# Nanobody edits against an E2F/DP family protein

The target is an E2F/DP family winged-helix DNA-binding domain-containing protein from Otomorpha.

Target sequence: THTHTTEPHFAWHYRCDVSLWKLTKRFMELFCMAPDGILDLKEATQKLGTHKRRVYDITNVLFGIDVIQKESANKIKWS

Starting nanobody, numbered sequentially rather than by an antibody scheme: QVQLQESGGGLVQPGGSLRLSCAASGTTSKHSLMGWYRQAPGKERELVASILGSFMTFYAESVEGRFTISRDNVKNTLYLQMNSLKPEDTAMYYCRDNPRNSWGQGTQVTVSS

Predicted starting complex, target first:
């Protein structure tokens, strides 16, 4: 699957980890498609084919900007 | 709660363009996730595009490069610019405020020669 951003200045992007950017895009797609707005992080980790630490790196940023909140153990929802 | 109202759909020829609008009323956050989804007859609803805040955007592969999502936080309005339209883009298009799990009523887009 091929994913692009639409409007960033790209001077810094040629030094970025493309797989992290792709991982974040895939994570957001999973969350966007959750019909109840709740995402299970264990399922997300499995579907993304990645280590849980990378999923937590994504969610820690989202927690830090206050756009998600903990629903229960391993489950998050949009704020 | 938030109320969402889509507009801008219609009948257009292949290769044409449309701009969808989604007016939001009620309490929203300029940092919240909003998106456009579509559903063709007999198919499951699918994500078309989403935007987090005013800046971070995500697109379905089938529309990448042809559609652009944007939002105007002053007018509290979400947009979808749809260029180079194809018959397979024919669907009911829905706006969603993801945190509140709120959906609009939909606007029909029909691409036909």
């Amino acid at each position: 699957t091929h994913t692009h951003t639409t409007e960033p200045h790209f001077a810094w992007h040629y030094r970025c980890d493309v797989s992290l950017w792709k991982l974040t895009k895939r994570f957001m797609e999973l969350f966007c498609m959750a019909p109840d707005g709740i995402l299970d992080l264990k399922e997300a980790t499995q579907k993304l084919g990645t280590h849980k630490r990378r999923v937590y790196d994504i969610t820690n940023v989202l927690f830090g900007i206050d756009v998600i909140q903990k629903e229960s153990a391993n489950k998050i929802k949009w704020s | 709660q938030v109320q969402l109202q889509e507009s801008g759909g219609g009948l257009v020829q292949p290769g044409g363009s449309l701009r969808l609008s989604c007016a939001a009323s009620g309490t929203t956050s300029k940092h919240s996730l909003m998106g456009w989804y579509r559903q063709a007859p007999g198919k499951e609803r699918e994500l078309v595009a989403s935007i987090l805040g005013s800046f971070m955007t995500f697109y379905a592969e089938s529309v990448e490069g042809r559609f652009t999502i944007s939002r105007d936080n002053v007018k509290n309005t979400l947009y979808l610019q749809m260029n180079s339209l194809k018959p397979e883009d024919t669907a009911m298009y829905y706006c969603r405020d993801n945190p509140r799990n709120s959906w609009g009523q939909g606007t029909q887009v029909t691409v036909s020669s």

All structures and outcomes are computational predictions assessed at the interface, not measurements.

## p.Phe58Met+p.Tyr59Phe+p.Pro99Ala

In silico, these edits should leave affinity about level with the starting nanobody, which remains the reference. In CDR2, Met58 keeps phenylalanine's contacts with target Lys25 and Met28 and adds Glu29, while position 59 still lacks a steady partner. In CDR3, Ala99 keeps target Trp78 but loses Ser79. Gains and losses elsewhere may cancel.

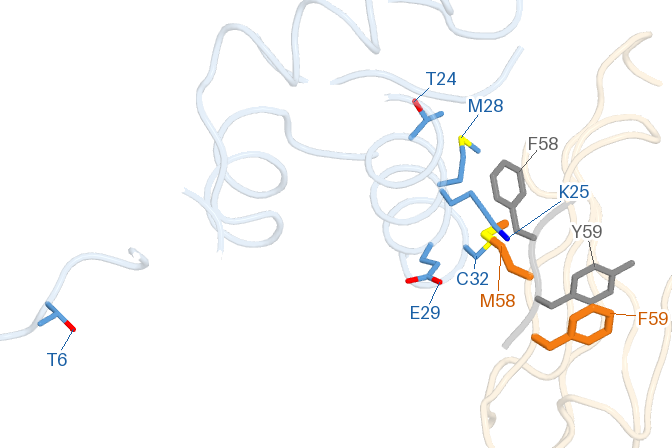
p.Phe58Met+p.Tyr59Phe near target Lys25, Met28 and Glu29, with old side chains gray, new ones orange and target residues blue. These views use one predicted model apiece and draw its polar contacts as dashes; the discussion ignores those that don't recur across predictions.

## p.Thr57Ser+p.Arg96Val+p.Asn101Leu

For this design, we expect weaker binding than the reference's. In the reference's CDR3, Arg96 hydrogen-bonds to the target backbone at Cys32, Ala34 and Pro35, and Asn101 does so at Pro35. Valine and leucine side chains cannot supply these bonds, a plausible cause, although the new complex is not reliably modelled.

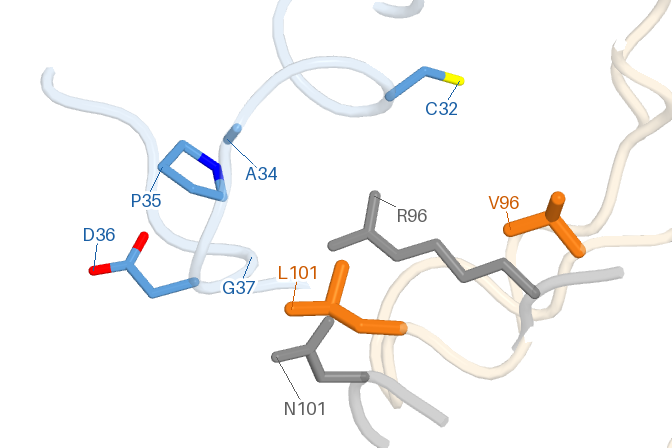
p.Arg96Val+p.Asn101Leu near target Cys32, Ala34 and Pro35.

## p.Leu33Pro+p.Asn98Pro+p.Pro99Gly

This design gives a large predicted affinity gain and becomes the reference. In CDR3, Pro98 rests against target Cys32 and Trp78, which asparagine only grazes, suggesting that a compact nonpolar ring suits this patch. Pro33 in CDR1 keeps target Trp78 but loses Cys32, Gly99 gives up most contact, and the unedited Phe58 gains target Trp21 and Thr24. All three edits carry forward, their separate contributions unresolved.

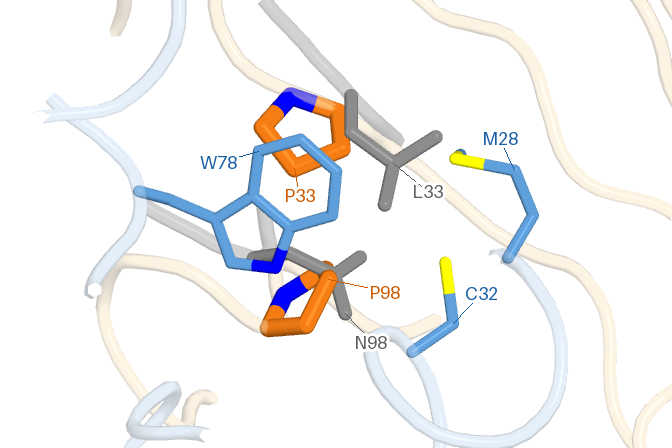
p.Leu33Pro+p.Asn98Pro near target Met28, Cys32 and Trp78.

## p.Pro33Arg+p.Leu52Gly+p.Tyr59Phe+p.Asn101Thr

With these edits, predicted binding suffers greatly. No dependable binding geometry emerges. Arg33 would bring charge and bulk to where proline meets target Trp78, and Gly52 removes the CDR2 side chain covering target Val67 and Trp78. Either could disrupt this hydrophobic patch.

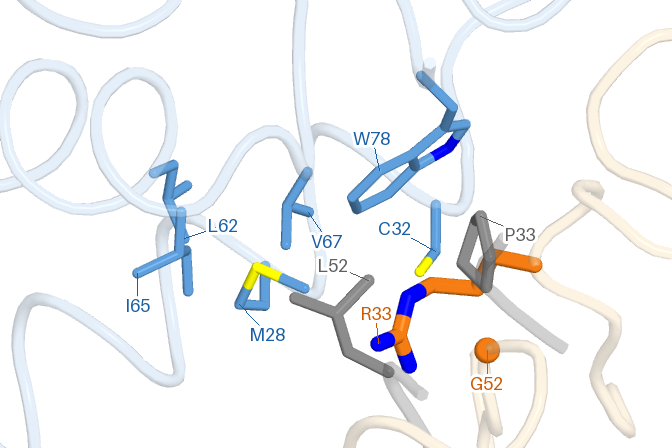
p.Pro33Arg+p.Leu52Gly near target Val67 and Trp78.

## p.Pro33Phe+p.Phe58Tyr+p.Asn101Asp

The predicted outcome is a strongly destabilized complex, whose arrangement is uncertain. The reference's Asn101 hydrogen-bonds to target Asp36, so aspartate may introduce charge repulsion. The binder also gains bulk beside target Trp78 and a hydroxyl on the ring lying against target Trp21, Thr24, Lys25 and Met28.

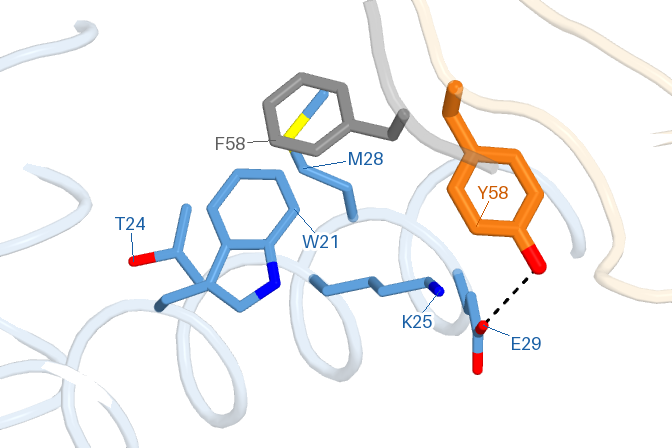
p.Phe58Tyr near target Trp21, Thr24, Lys25 and Met28.

## p.Leu52Trp+p.Phe58Ile+p.Arg96Ile+p.Pro98Met

In silico, this combination should lower affinity sharply. Although every new side chain is hydrophobic, the nanobody cannot be placed reliably. Trp52 and Met98 may crowd target Trp78, while the isoleucines remove the binder's aromatic contact at 58 and its hydrogen-bonding side chain at 96.

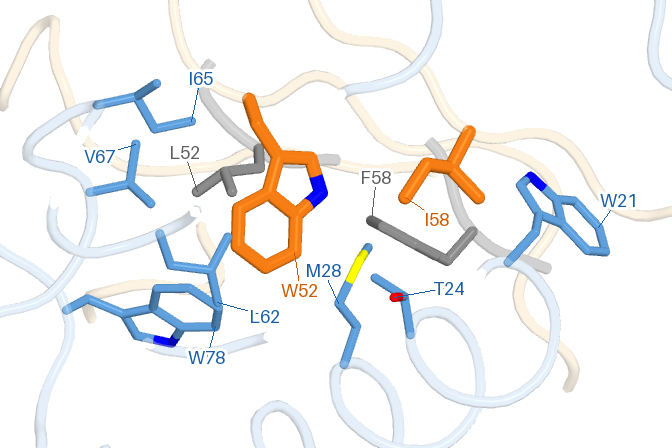
p.Leu52Trp+p.Phe58Ile near target Trp21, Met28, Val67 and Trp78.

## p.Ser50Tyr+p.Tyr59Trp+p.Gly99Trp

Here we expect far weaker binding than the reference's. In the reference, Ser50 of CDR2 lightly brushes target Met28 and Cys32, and Gly99 skims target Trp78. Slight contact need not mean spare room, and large rings may clash at both sites, though their own contacts are unresolved.

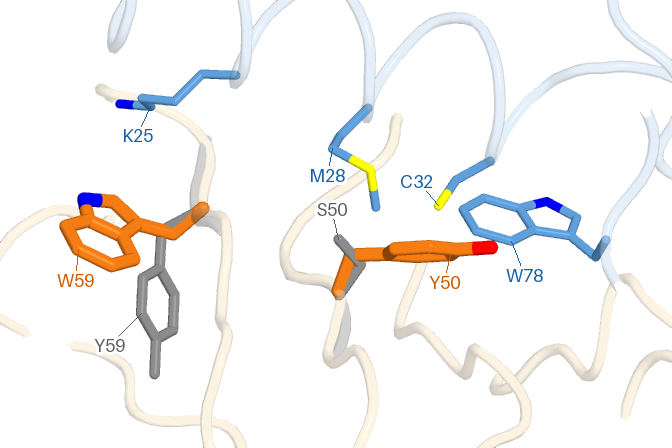
p.Ser50Tyr+p.Tyr59Trp overlaid on the reference's pose, near target Lys25, Met28 and Cys32.

## p.Ser50Gly+p.Leu52Glu+p.Tyr59His+p.Pro98Tyr

This design shows a large predicted affinity loss and no well-defined complex. Glu52 would put a carboxylate against the nonpolar target Val67 and Trp78, probably at a desolvation cost. Tyr98 may also overfill proline's place beside target Cys32.

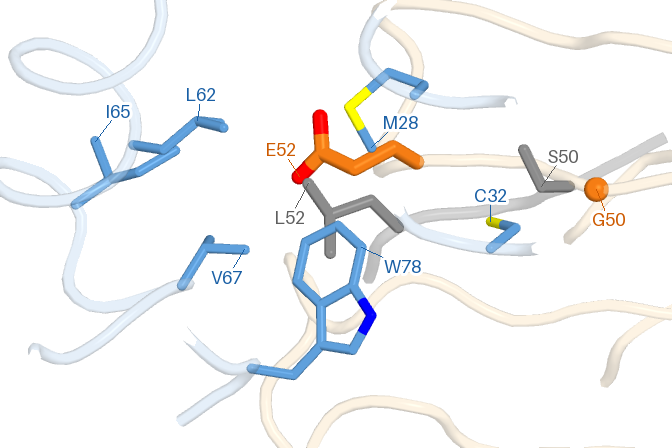
p.Ser50Gly+p.Leu52Glu near target Met28, Val67 and Trp78.

## p.Pro33Phe+p.Ser50Ile+p.Leu52Ile

Under these edits, modelled binding deteriorates severely. All three positions face the target patch formed by Met28, Cys32, Val67 and Trp78. Ile52 preserves leucine's size, so added bulk at binder positions 33 and 50 is the likelier cause, but no trustworthy structure confirms this.

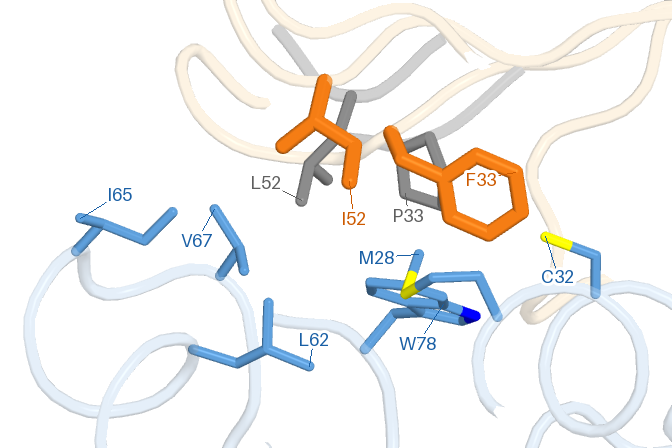
p.Pro33Phe+p.Leu52Ile near target Met28, Val67 and Trp78.

## p.Thr57Tyr+p.Phe58Glu+p.Asn101His

The computed result is a much less stable complex, with the nanobody's position unclear. Glu58 substitutes a charge for the ring spanning the target helix from Trp21 to Met28, probably sacrificing nonpolar packing. Tyr57 adds bulk near target Trp21, and His101 may disturb the bond to target Asp36.

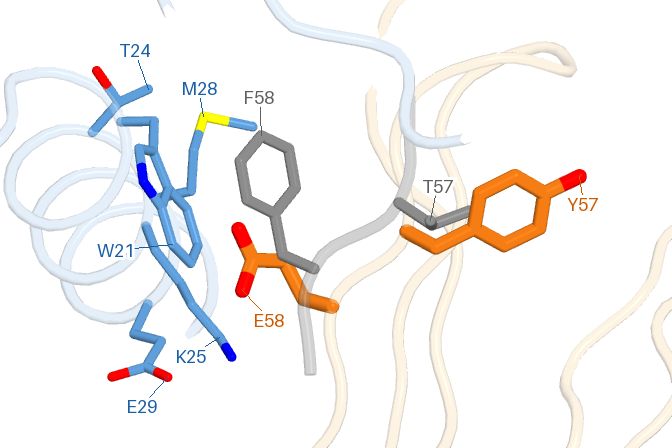
p.Thr57Tyr+p.Phe58Glu near target Trp21, Lys25 and Met28.

## p.Pro33Tyr+p.Leu52Thr+p.Arg96Trp

In silico, these edits should greatly reduce affinity. Only the old contacts are dependable enough to interpret. Tyr33 may crowd target Trp78, Thr52 offers target Val67 less nonpolar surface, and Trp96 is unlikely to reproduce arginine's bonds to the target backbone.

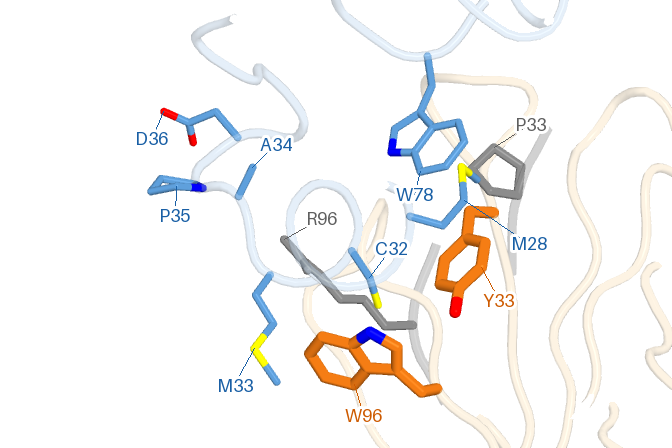
p.Pro33Tyr+p.Arg96Trp near target Cys32, Ala34 and Trp78.

## p.Pro33Leu+p.Phe58Ile+p.Arg96Gly

We expect this design to bind far more weakly than the reference. Leu33 retains target Trp78, but Ile58 reaches only target Met28 and Glu29, and Gly96 makes no lasting contact. The nanobody shifts, losing the salt bridge from its Glu64 and the backbone hydrogen bond from its Tyr59, both to target Lys25. New packing of binder Met56 against target Trp21 and Lys25 apparently fails to compensate.

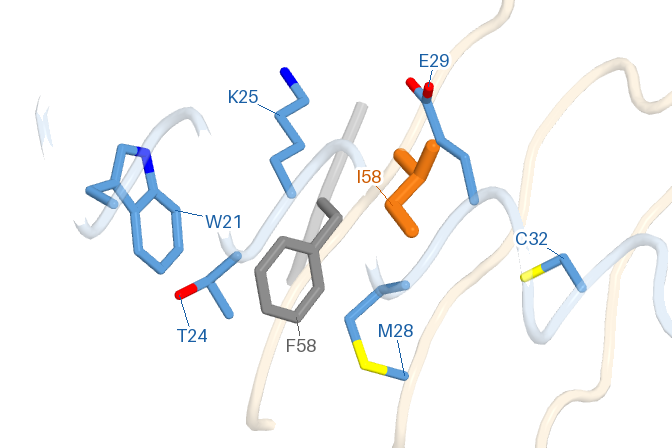
p.Phe58Ile near target Trp21, Lys25, Met28 and Glu29.

## p.Ser50Asn+p.Phe58Met+p.Arg96Leu+p.Arg100Ser

This combination yields a large predicted affinity loss, with no clear binding mode. Leu96 cannot form arginine's side-chain bonds to target Cys32 and Ala34. That may matter most, since Met58 appears earlier in a neutral design and the reference's Ser50 and Arg100 hardly reach the target, but no edit is isolated.

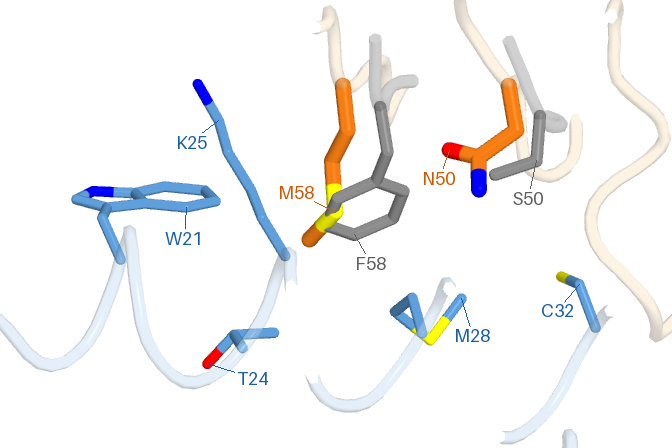
p.Ser50Asn+p.Phe58Met near target Trp21, Met28 and Cys32.

## p.Thr57Gly+p.Tyr59Phe+p.Arg96Lys

With these edits, predicted binding suffers. Gly57 still grazes target Trp21, and Phe59 keeps its backbone hydrogen bond to target Lys25. Lys96 preserves the positive charge but only brushes target Cys32 and Ala34, suggesting that arginine's longer reach and multiple hydrogen-bond donors matter beyond charge.

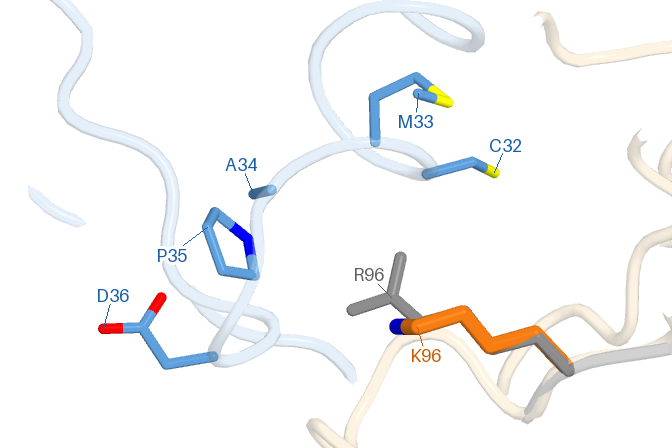
p.Arg96Lys near target Cys32, Ala34 and Pro35.

## p.His31Ser+p.Pro33Val+p.Leu52Ile+p.Asn101Val

The predicted outcome is a more stable complex, and all four edits enter the reference. Ile52 keeps target Val67 and Trp78 and adds Met28, while Val33 maintains contact with target Trp78. In CDR1, Ser31 disengages and Ser32 now meets target Val67. Val101 gives up the hydrogen bond to target Asp36, and Arg96 loses those to target Cys32 and Ala34, though it bonds to Pro35. Better nonpolar fit may outweigh these polar losses.

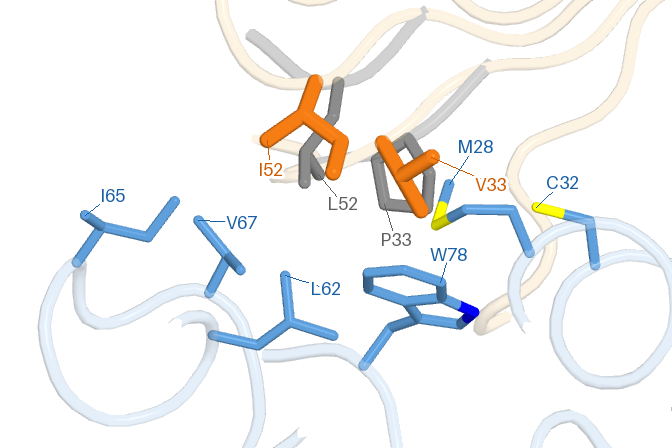
p.Pro33Val+p.Leu52Ile near target Met28, Val67 and Trp78.

## p.Ser32Phe+p.Tyr59Phe+p.Gly99Ala

In silico, these edits should lower affinity relative to the new reference. Phe32 still touches target Val67 but lacks serine's hydrogen bond to the backbone of target Ser79. That loss may outweigh the packing of Ala99 against target Trp78 and the bond from Phe59's backbone to target Lys25.

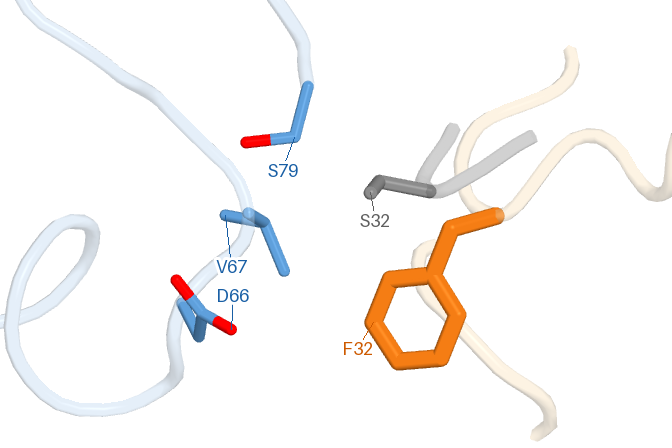
p.Ser32Phe near target Asp66, Val67 and Ser79.

## What the predictions favor

The best design, predicted to bind far better than the start, differs from it by p.His31Ser+p.Leu33Val+p.Leu52Ile+p.Asn98Pro+p.Pro99Gly+p.Asn101Val.

Final sequence: QVQLQESGGGLVQPGGSLRLSCAASGTTSKSSVMGWYRQAPGKERELVASIIGSFMTFYAESVEGRFTISRDNVKNTLYLQMNSLKPEDTAMYYCRDPGRVSWGQGTQVTVSS

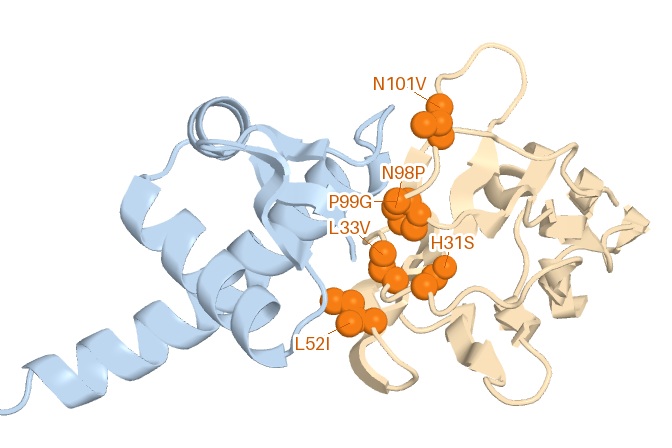
The final complex, with the target pale blue, the nanobody pale orange and side chains differing from the start as orange spheres.

The predictions favor compact nonpolar side chains over target Met28, Cys32, Val67 and Trp78, supplied by binder Val33, Ile52 and Pro98. Binder Phe58 lays an aromatic ring along the target helix from Trp21 to Met28, and the unedited framework residues Tyr37 and Leu47 cover target Cys32 and Met33. Polar anchors complete the interface: binder Arg96, Ser32 and Tyr37 hydrogen-bond to the target backbone, and binder Glu64 pairs with target Lys25.

Because the edits come in groups, lessons about single binder positions are inferences. The predictions argue against aromatic or charged residues at 33, tiny, polar or oversized ones at 52, added bulk at 32, 50 or 98, a charged or short branched side chain at 58, and replacing Arg96, even with lysine.